# Designing an antibody against an archaeal iron-dependent repressor protein

The target is an archaeal protein containing an iron-dependent repressor metal binding and dimerisation domain.

Target sequence: MITRVESEILLFAYEKYLSEEPLITPGEVAEVRKISRPAAQAHLKKLSSRGMGRYFRNKGFAIGEGGRAYCRHLIRKHRILETYLCRVLGLPLEKACEEAHNLQYHASEELVERLCEVSGNPSRCPHGLEIPGRV

Starting antibody Fv: VH: EVQLVQSGRGLVRPGGSLRLSCAASGFTFSDYYMSWVRQGPGMGLEWVSTISPGGDFTYYVDSVKGRFTISRDNSKDTLFLHMTSLRAEDTAVYYCAKLFDLYGREFYPHSWGQGTLVTVSS VL: DIVMTQSPSTLSASVGDRVTITCRASQSISSYLAWYQQKPGKAPKLLMYKASTLRTGVPSRFSGSGSGTEFTLTISSLQTDDFATYYCQKSSSLRFTFGPGTKVEIK

Here is the predicted structure of the unmutated complex.
Amino acid sequence: MITRVESEILLFAYEKYLSEEPLITPGEVAEVRKISRPAAQAHLKKLSSRGMGRYFRNKGFAIGEGGRAYCRHLIRKHRILETYLCRVLGLPLEKACEEAHNLQYHASEELVERLCEVSGNPSRCPHGLEIPGRV
Amino acid sequence: EVQLVQSGRGLVRPGGSLRLSCAASGFTFSDYYMSWVRQGPGMGLEWVSTISPGGDFTYYVDSVKGRFTISRDNSKDTLFLHMTSLRAEDTAVYYCAKLFDLYGREFYPHSWGQGTLVTVSS
Amino acid sequence: DIVMTQSPSTLSASVGDRVTITCRASQSISSYLAWYQQKPGKAPKLLMYKASTLRTGVPSRFSGSGSGTEFTLTISSLQTDDFATYYCQKSSSLRFTFGPGTKVEIK
């Protein structure tokens, strides 16, 4: 079970990967997450042992394909939740995005896929972006 | 290492057609939004077109709508721009670019191809 | 549509000078702004994103600040490699928009 803290660290690593900055350090994670450097290092080592990426002693963490696939899955949840909250429940887009960000870490796959069906199996989120396919 | 290698230069008469290509390597091409950005002689940068990772959604600047078609072949890691009804004002260096995207709110041309000069003249 | 402007359009400076370039958006774009450096005959190079986050490998003499409608790029001590044209870019949608550019020339 990957925790919300671990998922947020993975998303930070994924952002860096997409920005062609492949490593994140315990110091960077500590700053972004407002946790101690030893705690940040422990999380990165744990994510590495779970196949989410590779921790390089004295350098940092590089997200791997396992971690990237997990992040794409979170982004799918986000875009489906955002779509449901905005188009079905009528929340303003900014609020829908905020709520979707909070819910994405806790919503089960089953719940998210049911919400996708209720929303009409959308192919785009309210920002006009492609909703990644289920894999 | 991310690489975007573009087709060579094109010379075409007004009303003509041209197809640009951009071959990608060093990243999972099918995960990324891709764009074309152009720069006229002595001019600034102008966004032209964007295509979604799956290829299902395309976006165009108004001046090229109906004349240009962006496409991609994810099995060959290649981006295309098919240009028709070309005009003198379409003369520019055309760059392909890989975009950064996480939550669909921030789009940065991150990596760029080397550019392809397209000249539209009589 | 959000209009991006830059000032100055051209700037003459000497090596060692502190250089500041301003970019303005006609409406708030929060911090969704990127800066690019372009040399003649070359593709643009991403310097920073989110207004102030440096891309890895960009020298620390480059810095960015601002949010909302006004943004600045600062080069703390201009080097010979920094003579180029600089563009800001609104990054808040798939229909992204560039500023008109600021050319930094040798004095």

All structures and binding outcomes here come from prediction, not measurement.

## CDR-H3 and the loops around it

Q: Is H:p.Leu99Met/L:p.Ser93Gly predicted to bind more strongly than the starting design? (H: and L: mark the heavy and light chains, each numbered sequentially; unprefixed residues are the target's.)

A: Yes, stronger, and it becomes the running best. Neither H:Leu99 nor H:Met99 makes a steady target contact, while L:Gly93 newly grazes His127. Elsewhere, H:Tyr103 settles against Ile75 and H:His110 gains a hydrogen bond to Glu20, though H:Leu102 loses its backbone bond to Arg79. The benefit may be indirect, and neither substitution can be credited alone.

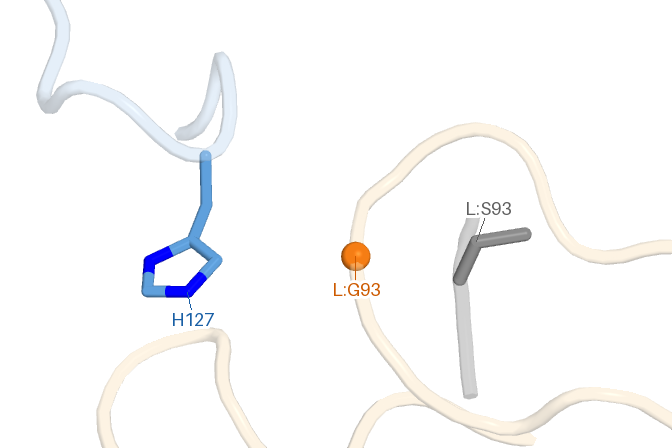
L:p.Ser93Gly beside His127, with the old side chain gray, the new one orange and target residues blue. Here and below, any dashes link polar atoms that lie close in one sampled model; some don't hold up in repeat predictions, and the text doesn't count them.

Q: Does H:p.Tyr32Gln/H:p.Ser111Gly reduce predicted affinity?

A: Yes, affinity seems to decrease. In the running best, H:Tyr32 rests against Tyr17 and Leu18, and H:Ser111 hydrogen-bonds to Glu20. Losing the ring, the hydroxyl or both may be responsible, but the mutant cannot be placed reliably on the target.

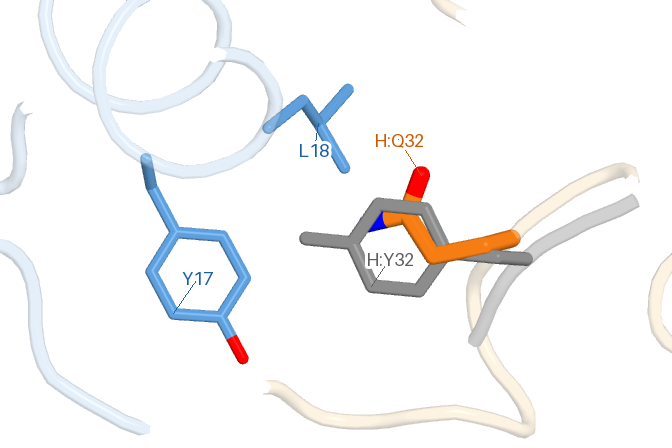
H:p.Tyr32Gln with the target's Tyr17 and Leu18.

Q: Is modelled binding enhanced by H:p.Tyr32Ser/L:p.Tyr49Gln?

A: No, diminished. The short H:Ser32 gives up tyrosine's contacts with Tyr17 and Leu18, while framework residue L:Gln49 brushes Glu15 instead of Ser19. The L:Lys50 salt bridge to Glu15 and the H:His110 bond to Glu20 also disappear. Both mutants lacking H:Tyr32 fare worse, suggesting that its ring suits this hydrophobic patch, although neither isolates it.

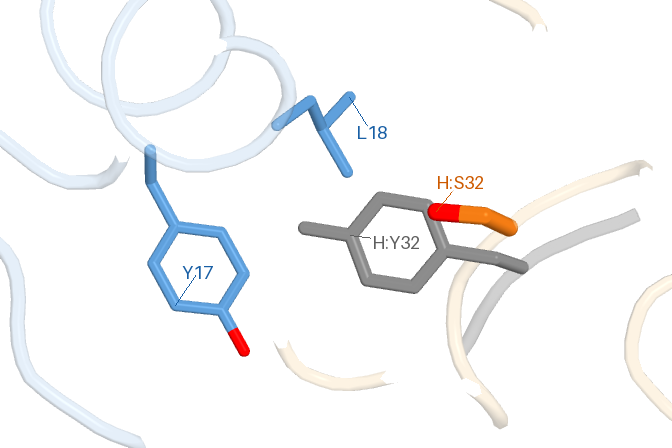
H:p.Tyr32Ser with the target's Tyr17 and Leu18.

Q: Is H:p.Tyr103Ser a gain or a loss for predicted binding?

A: Seemingly a large loss. H:Tyr103 lies against the helical residues Ile75, His78, His101 and Gln104, and hydrogen-bonds to the last. Serine keeps a hydroxyl but probably lacks the reach and surface to fill this site. No dependable bound arrangement emerges.

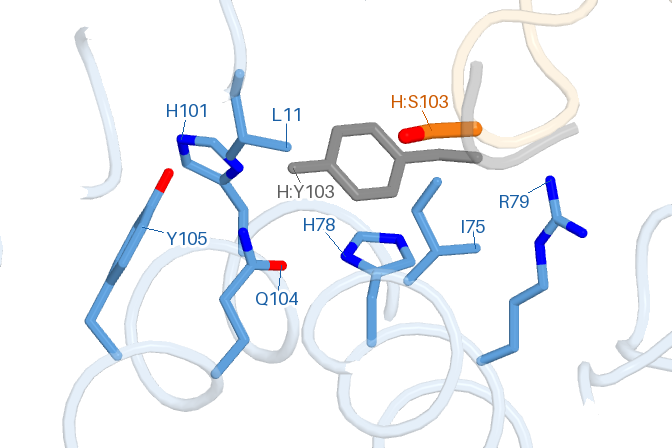
H:p.Tyr103Ser among target residues including Ile75, His78, His101 and Gln104.

## The Arg124–Glu130 loop and neighbouring helices

Q: Is the effect of L:p.Leu94His on computed affinity positive, negative or null?

A: Positive, and the substitution is carried forward. Histidine keeps leucine's contact with Leu129 and adds two hydrogen bonds to the His127 backbone, one from its own backbone. H:Tyr59 also meets Gly128, and H:Arg105 meets His127, suggesting a closer fit along this target loop.

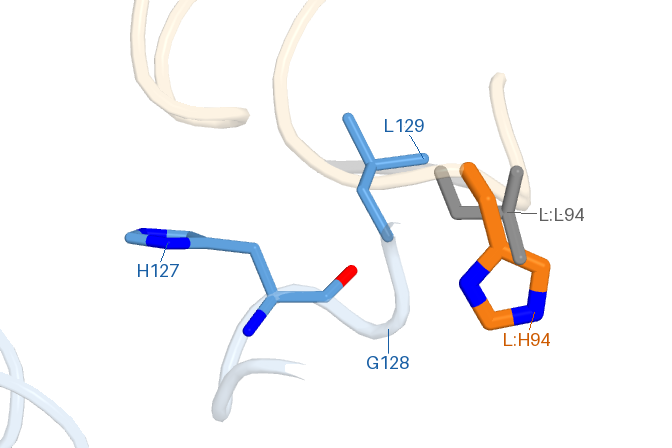
L:p.Leu94His with the target's His127, Gly128 and Leu129.

Q: On this background, is H:p.Tyr103Ser predicted to bind more strongly than the running best?

A: No, far weaker. The ring's contacts with Ile75, His78, His101 and Gln104 are again at stake, and the mutant's placement is again uncertain. The added bonds to His127 apparently cannot compensate.

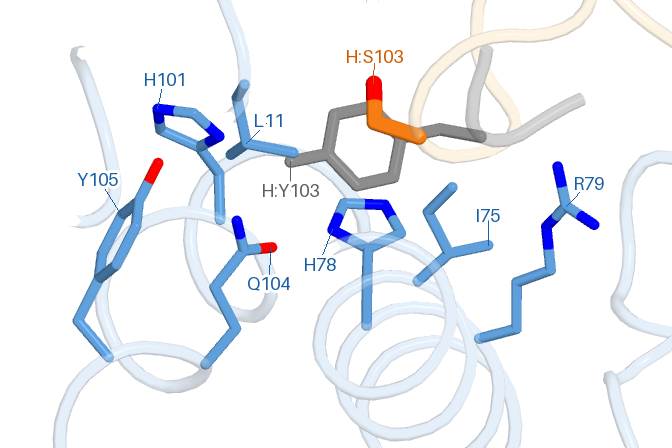
H:p.Tyr103Ser with target neighbours including Ile75, His78 and Gln104.

Q: Does H:p.Phe57Ser reduce expected affinity?

A: No, affinity seems to increase greatly, giving a new running best. In CDR-H2, H:Phe57 lies across Ser123, Arg124 and Glu130, a polar surface for a hydrophobic ring. Serine instead hydrogen-bonds to Glu130, and the neighbouring H:Thr58 backbone gains a bond to Arg124. A small polar residue probably lets these loops pair their hydrogen-bonding groups more easily.

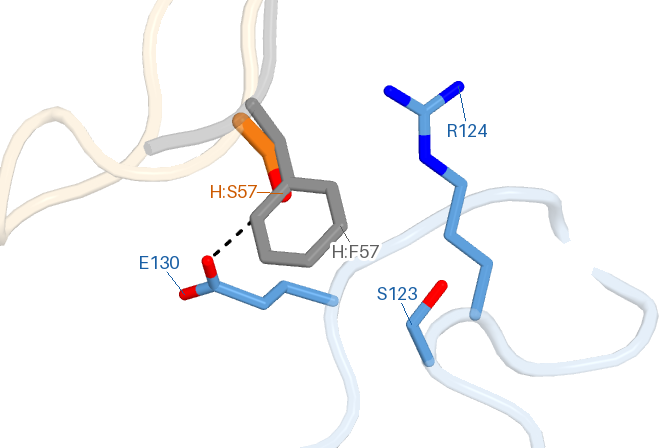
H:p.Phe57Ser with the target's Ser123, Arg124 and Glu130.

Q: Is predicted binding enhanced by L:p.Ser92Glu/L:p.His94Leu/L:p.Arg95Pro?

A: Yes, enhanced, and all three are kept. L:Glu92 only skims His127, as serine does, and neither L:Arg95 nor L:Pro95 steadily contacts the target. The restored L:Leu94 leans on Leu129 in place of histidine's contact with Gly128. It retains the backbone-to-backbone bond with His127, which therefore does not require histidine.

Elsewhere, H:Arg105 gains a salt bridge to Glu94, while H:Asp101 loses its bridge to Arg79 and H:Tyr59 its bond to Gly128. Proline might stiffen CDR-L3 usefully, but the three contributions cannot be separated.

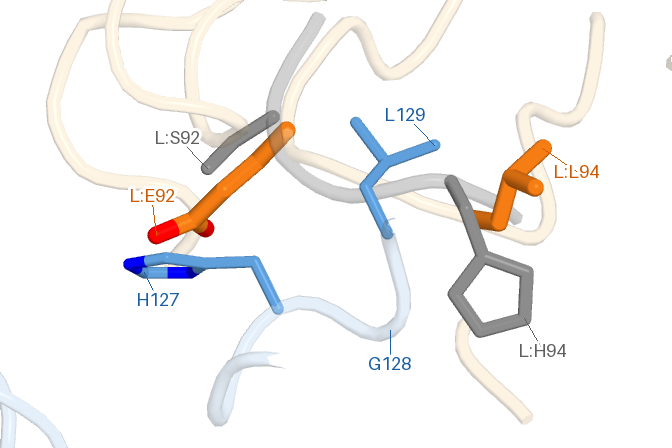
L:p.His94Leu/L:p.Ser92Glu with the target's His127, Gly128 and Leu129.

## Heavy-chain loops facing Arg79 and Tyr17–Glu20

Q: Is H:p.Gly54Ser/H:p.Tyr103Ser a gain or a loss for modelled binding?

A: Seemingly a large loss. H:Ser54 adds a faint contact with Glu130. H:Ser103 makes a backbone hydrogen bond to Arg79 but gives up Ile75, His78 and the bond to Gln104. H:Ser52 also loses its bond to Glu130. The earlier single mutants suggest that removing tyrosine is enough to explain the drop.

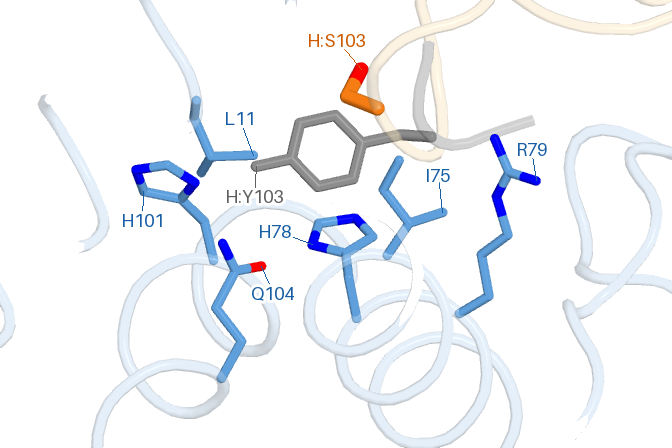
H:p.Tyr103Ser near target residues including Ile75, His78, Arg79 and Gln104.

Q: Is the effect of H:p.Asp101Phe on predicted affinity positive, negative or null?

A: Strongly negative. Aspartate lightly touches Leu18 and Leu129; phenylalanine does no more with Leu18 and Arg79, and the H:Ser57 bond to Glu130 disappears. These contacts hardly explain so large a loss. A negative charge near Arg79 may help even without a steady salt bridge, or the ring may crowd the loop.

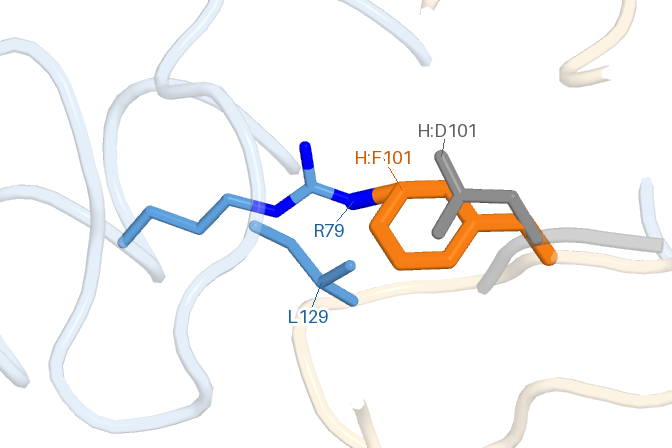
H:p.Asp101Phe with the target's Arg79 and Leu129.

Q: Is H:p.Tyr103Ser alone expected to bind more strongly than the present running best?

A: No, far weaker. Serine merely grazes His78, whereas tyrosine engages Ile75, His78 and Gln104. The H:Asp101 salt bridge to Arg79 returns but seems a poor replacement for the ring.

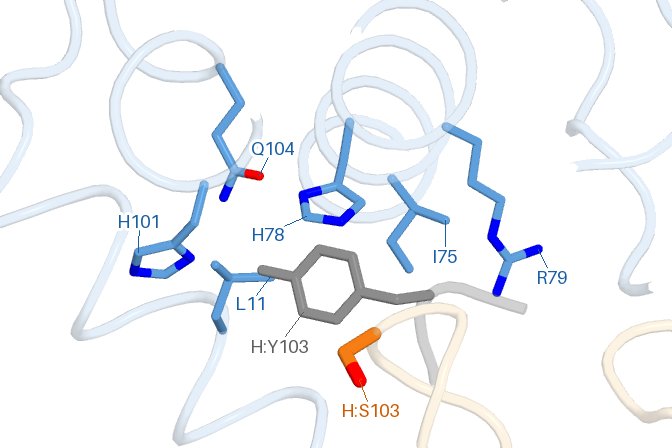
H:p.Tyr103Ser and surrounding target residues, including Ile75, His78 and Gln104.

Q: Does H:p.Asp101Val/H:p.Tyr108Phe/H:p.His110Leu reduce computed affinity?

A: Yes, affinity seems to decrease. H:Val101 sits more firmly against Leu129 than aspartate does, and neither H:Tyr108 nor H:Phe108 has a lasting target contact. H:Leu110 stays against Ser19 and Glu20 but cannot make histidine's hydrogen bond to Glu20. The H:Arg105 bridge to Glu94 also goes. Lost polar interactions may outweigh the added packing, though no single substitution can be blamed.

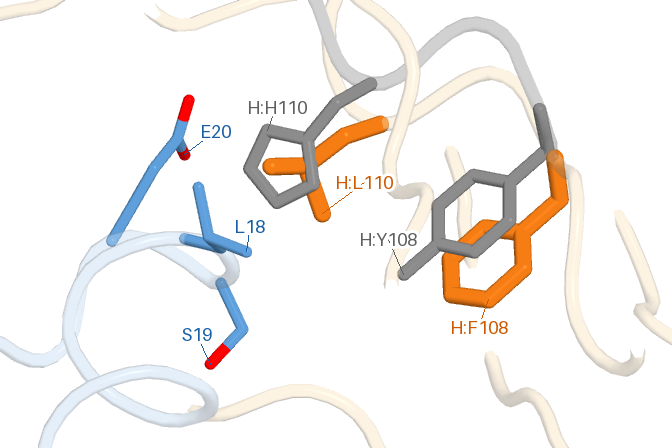
H:p.His110Leu/H:p.Tyr108Phe with the target's Leu18, Ser19 and Glu20.

Q: Is predicted binding enhanced by H:p.Gly104Ser?

A: No, diminished. Glycine just brushes Arg79, Cys125, His127 and Leu129. Serine hydrogen-bonds to Arg79 and presses against Leu129, and H:Asp101 regains its salt bridge, so the contacts do not explain the loss. Perhaps the loop needs glycine's small size or backbone freedom.

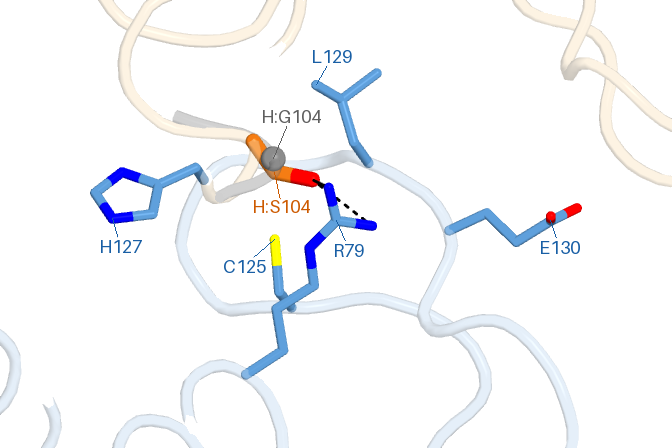
H:p.Gly104Ser with the target's Arg79, Cys125, His127, Leu129 and Glu130.

Q: Is H:p.Thr28Ile a gain or a loss for modelled binding?

A: Seemingly a wash, so the running best stands. Threonine skims Tyr17, and isoleucine skims Tyr17 and Arg68. This CDR-H1 position is probably too peripheral for extra hydrophobic surface to matter.

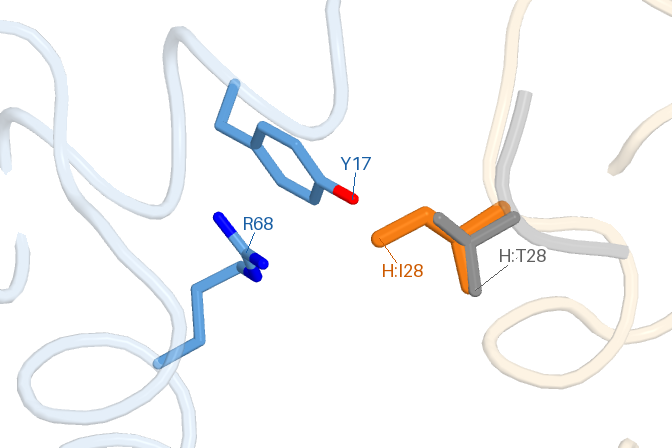
H:p.Thr28Ile with the target's Tyr17 and Arg68.

## The whole interface

The best design carries H:p.Phe57Ser/H:p.Leu99Met/L:p.Ser92Glu/L:p.Ser93Gly/L:p.Arg95Pro. It is predicted to bind far better than the start, with a confidently modelled interface.

Final sequence: VH: EVQLVQSGRGLVRPGGSLRLSCAASGFTFSDYYMSWVRQGPGMGLEWVSTISPGGDSTYYVDSVKGRFTISRDNSKDTLFLHMTSLRAEDTAVYYCAKMFDLYGREFYPHSWGQGTLVTVSS VL: DIVMTQSPSTLSASVGDRVTITCRASQSISSYLAWYQQKPGKAPKLLMYKASTLRTGVPSRFSGSGSGTEFTLTISSLQTDDFATYYCQKSEGLPFTFGPGTKVEIK

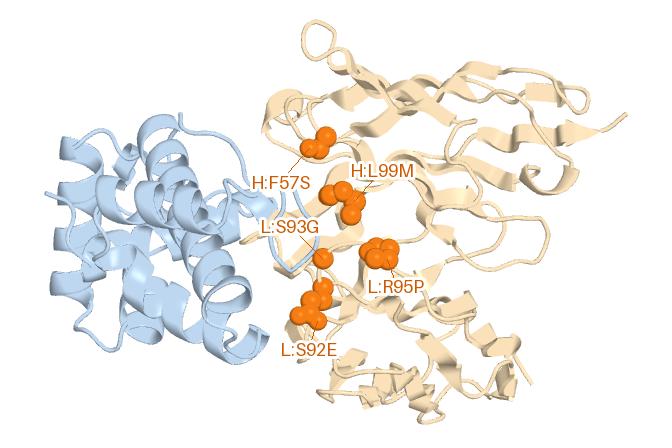
The final complex, with the target pale blue, the binder pale orange and side chains that differ from the start as orange spheres.

Above all, the predictions favor keeping aromatic H:Tyr103, which spans Ile75 and His78 and bonds to Gln104. Along the Arg124–Glu130 loop, they favor small, polar H:Ser57 facing Glu130. Nearby, H:Tyr33, H:Phe107 and L:Leu94 give Leu129 hydrophobic cover, and the L:Leu94 backbone pairs with His127.

With less direct support, they favor the H:Tyr32 ring against Leu18 and positive or hydrogen-bonding partners for Glu20: H:Lys98, H:His110, H:Ser111 and L:Arg55. They argue against shrinking H:Tyr103, putting a bulky hydrophobic residue in place of H:Asp101, or enlarging H:Gly104, even when the replacement makes new contacts.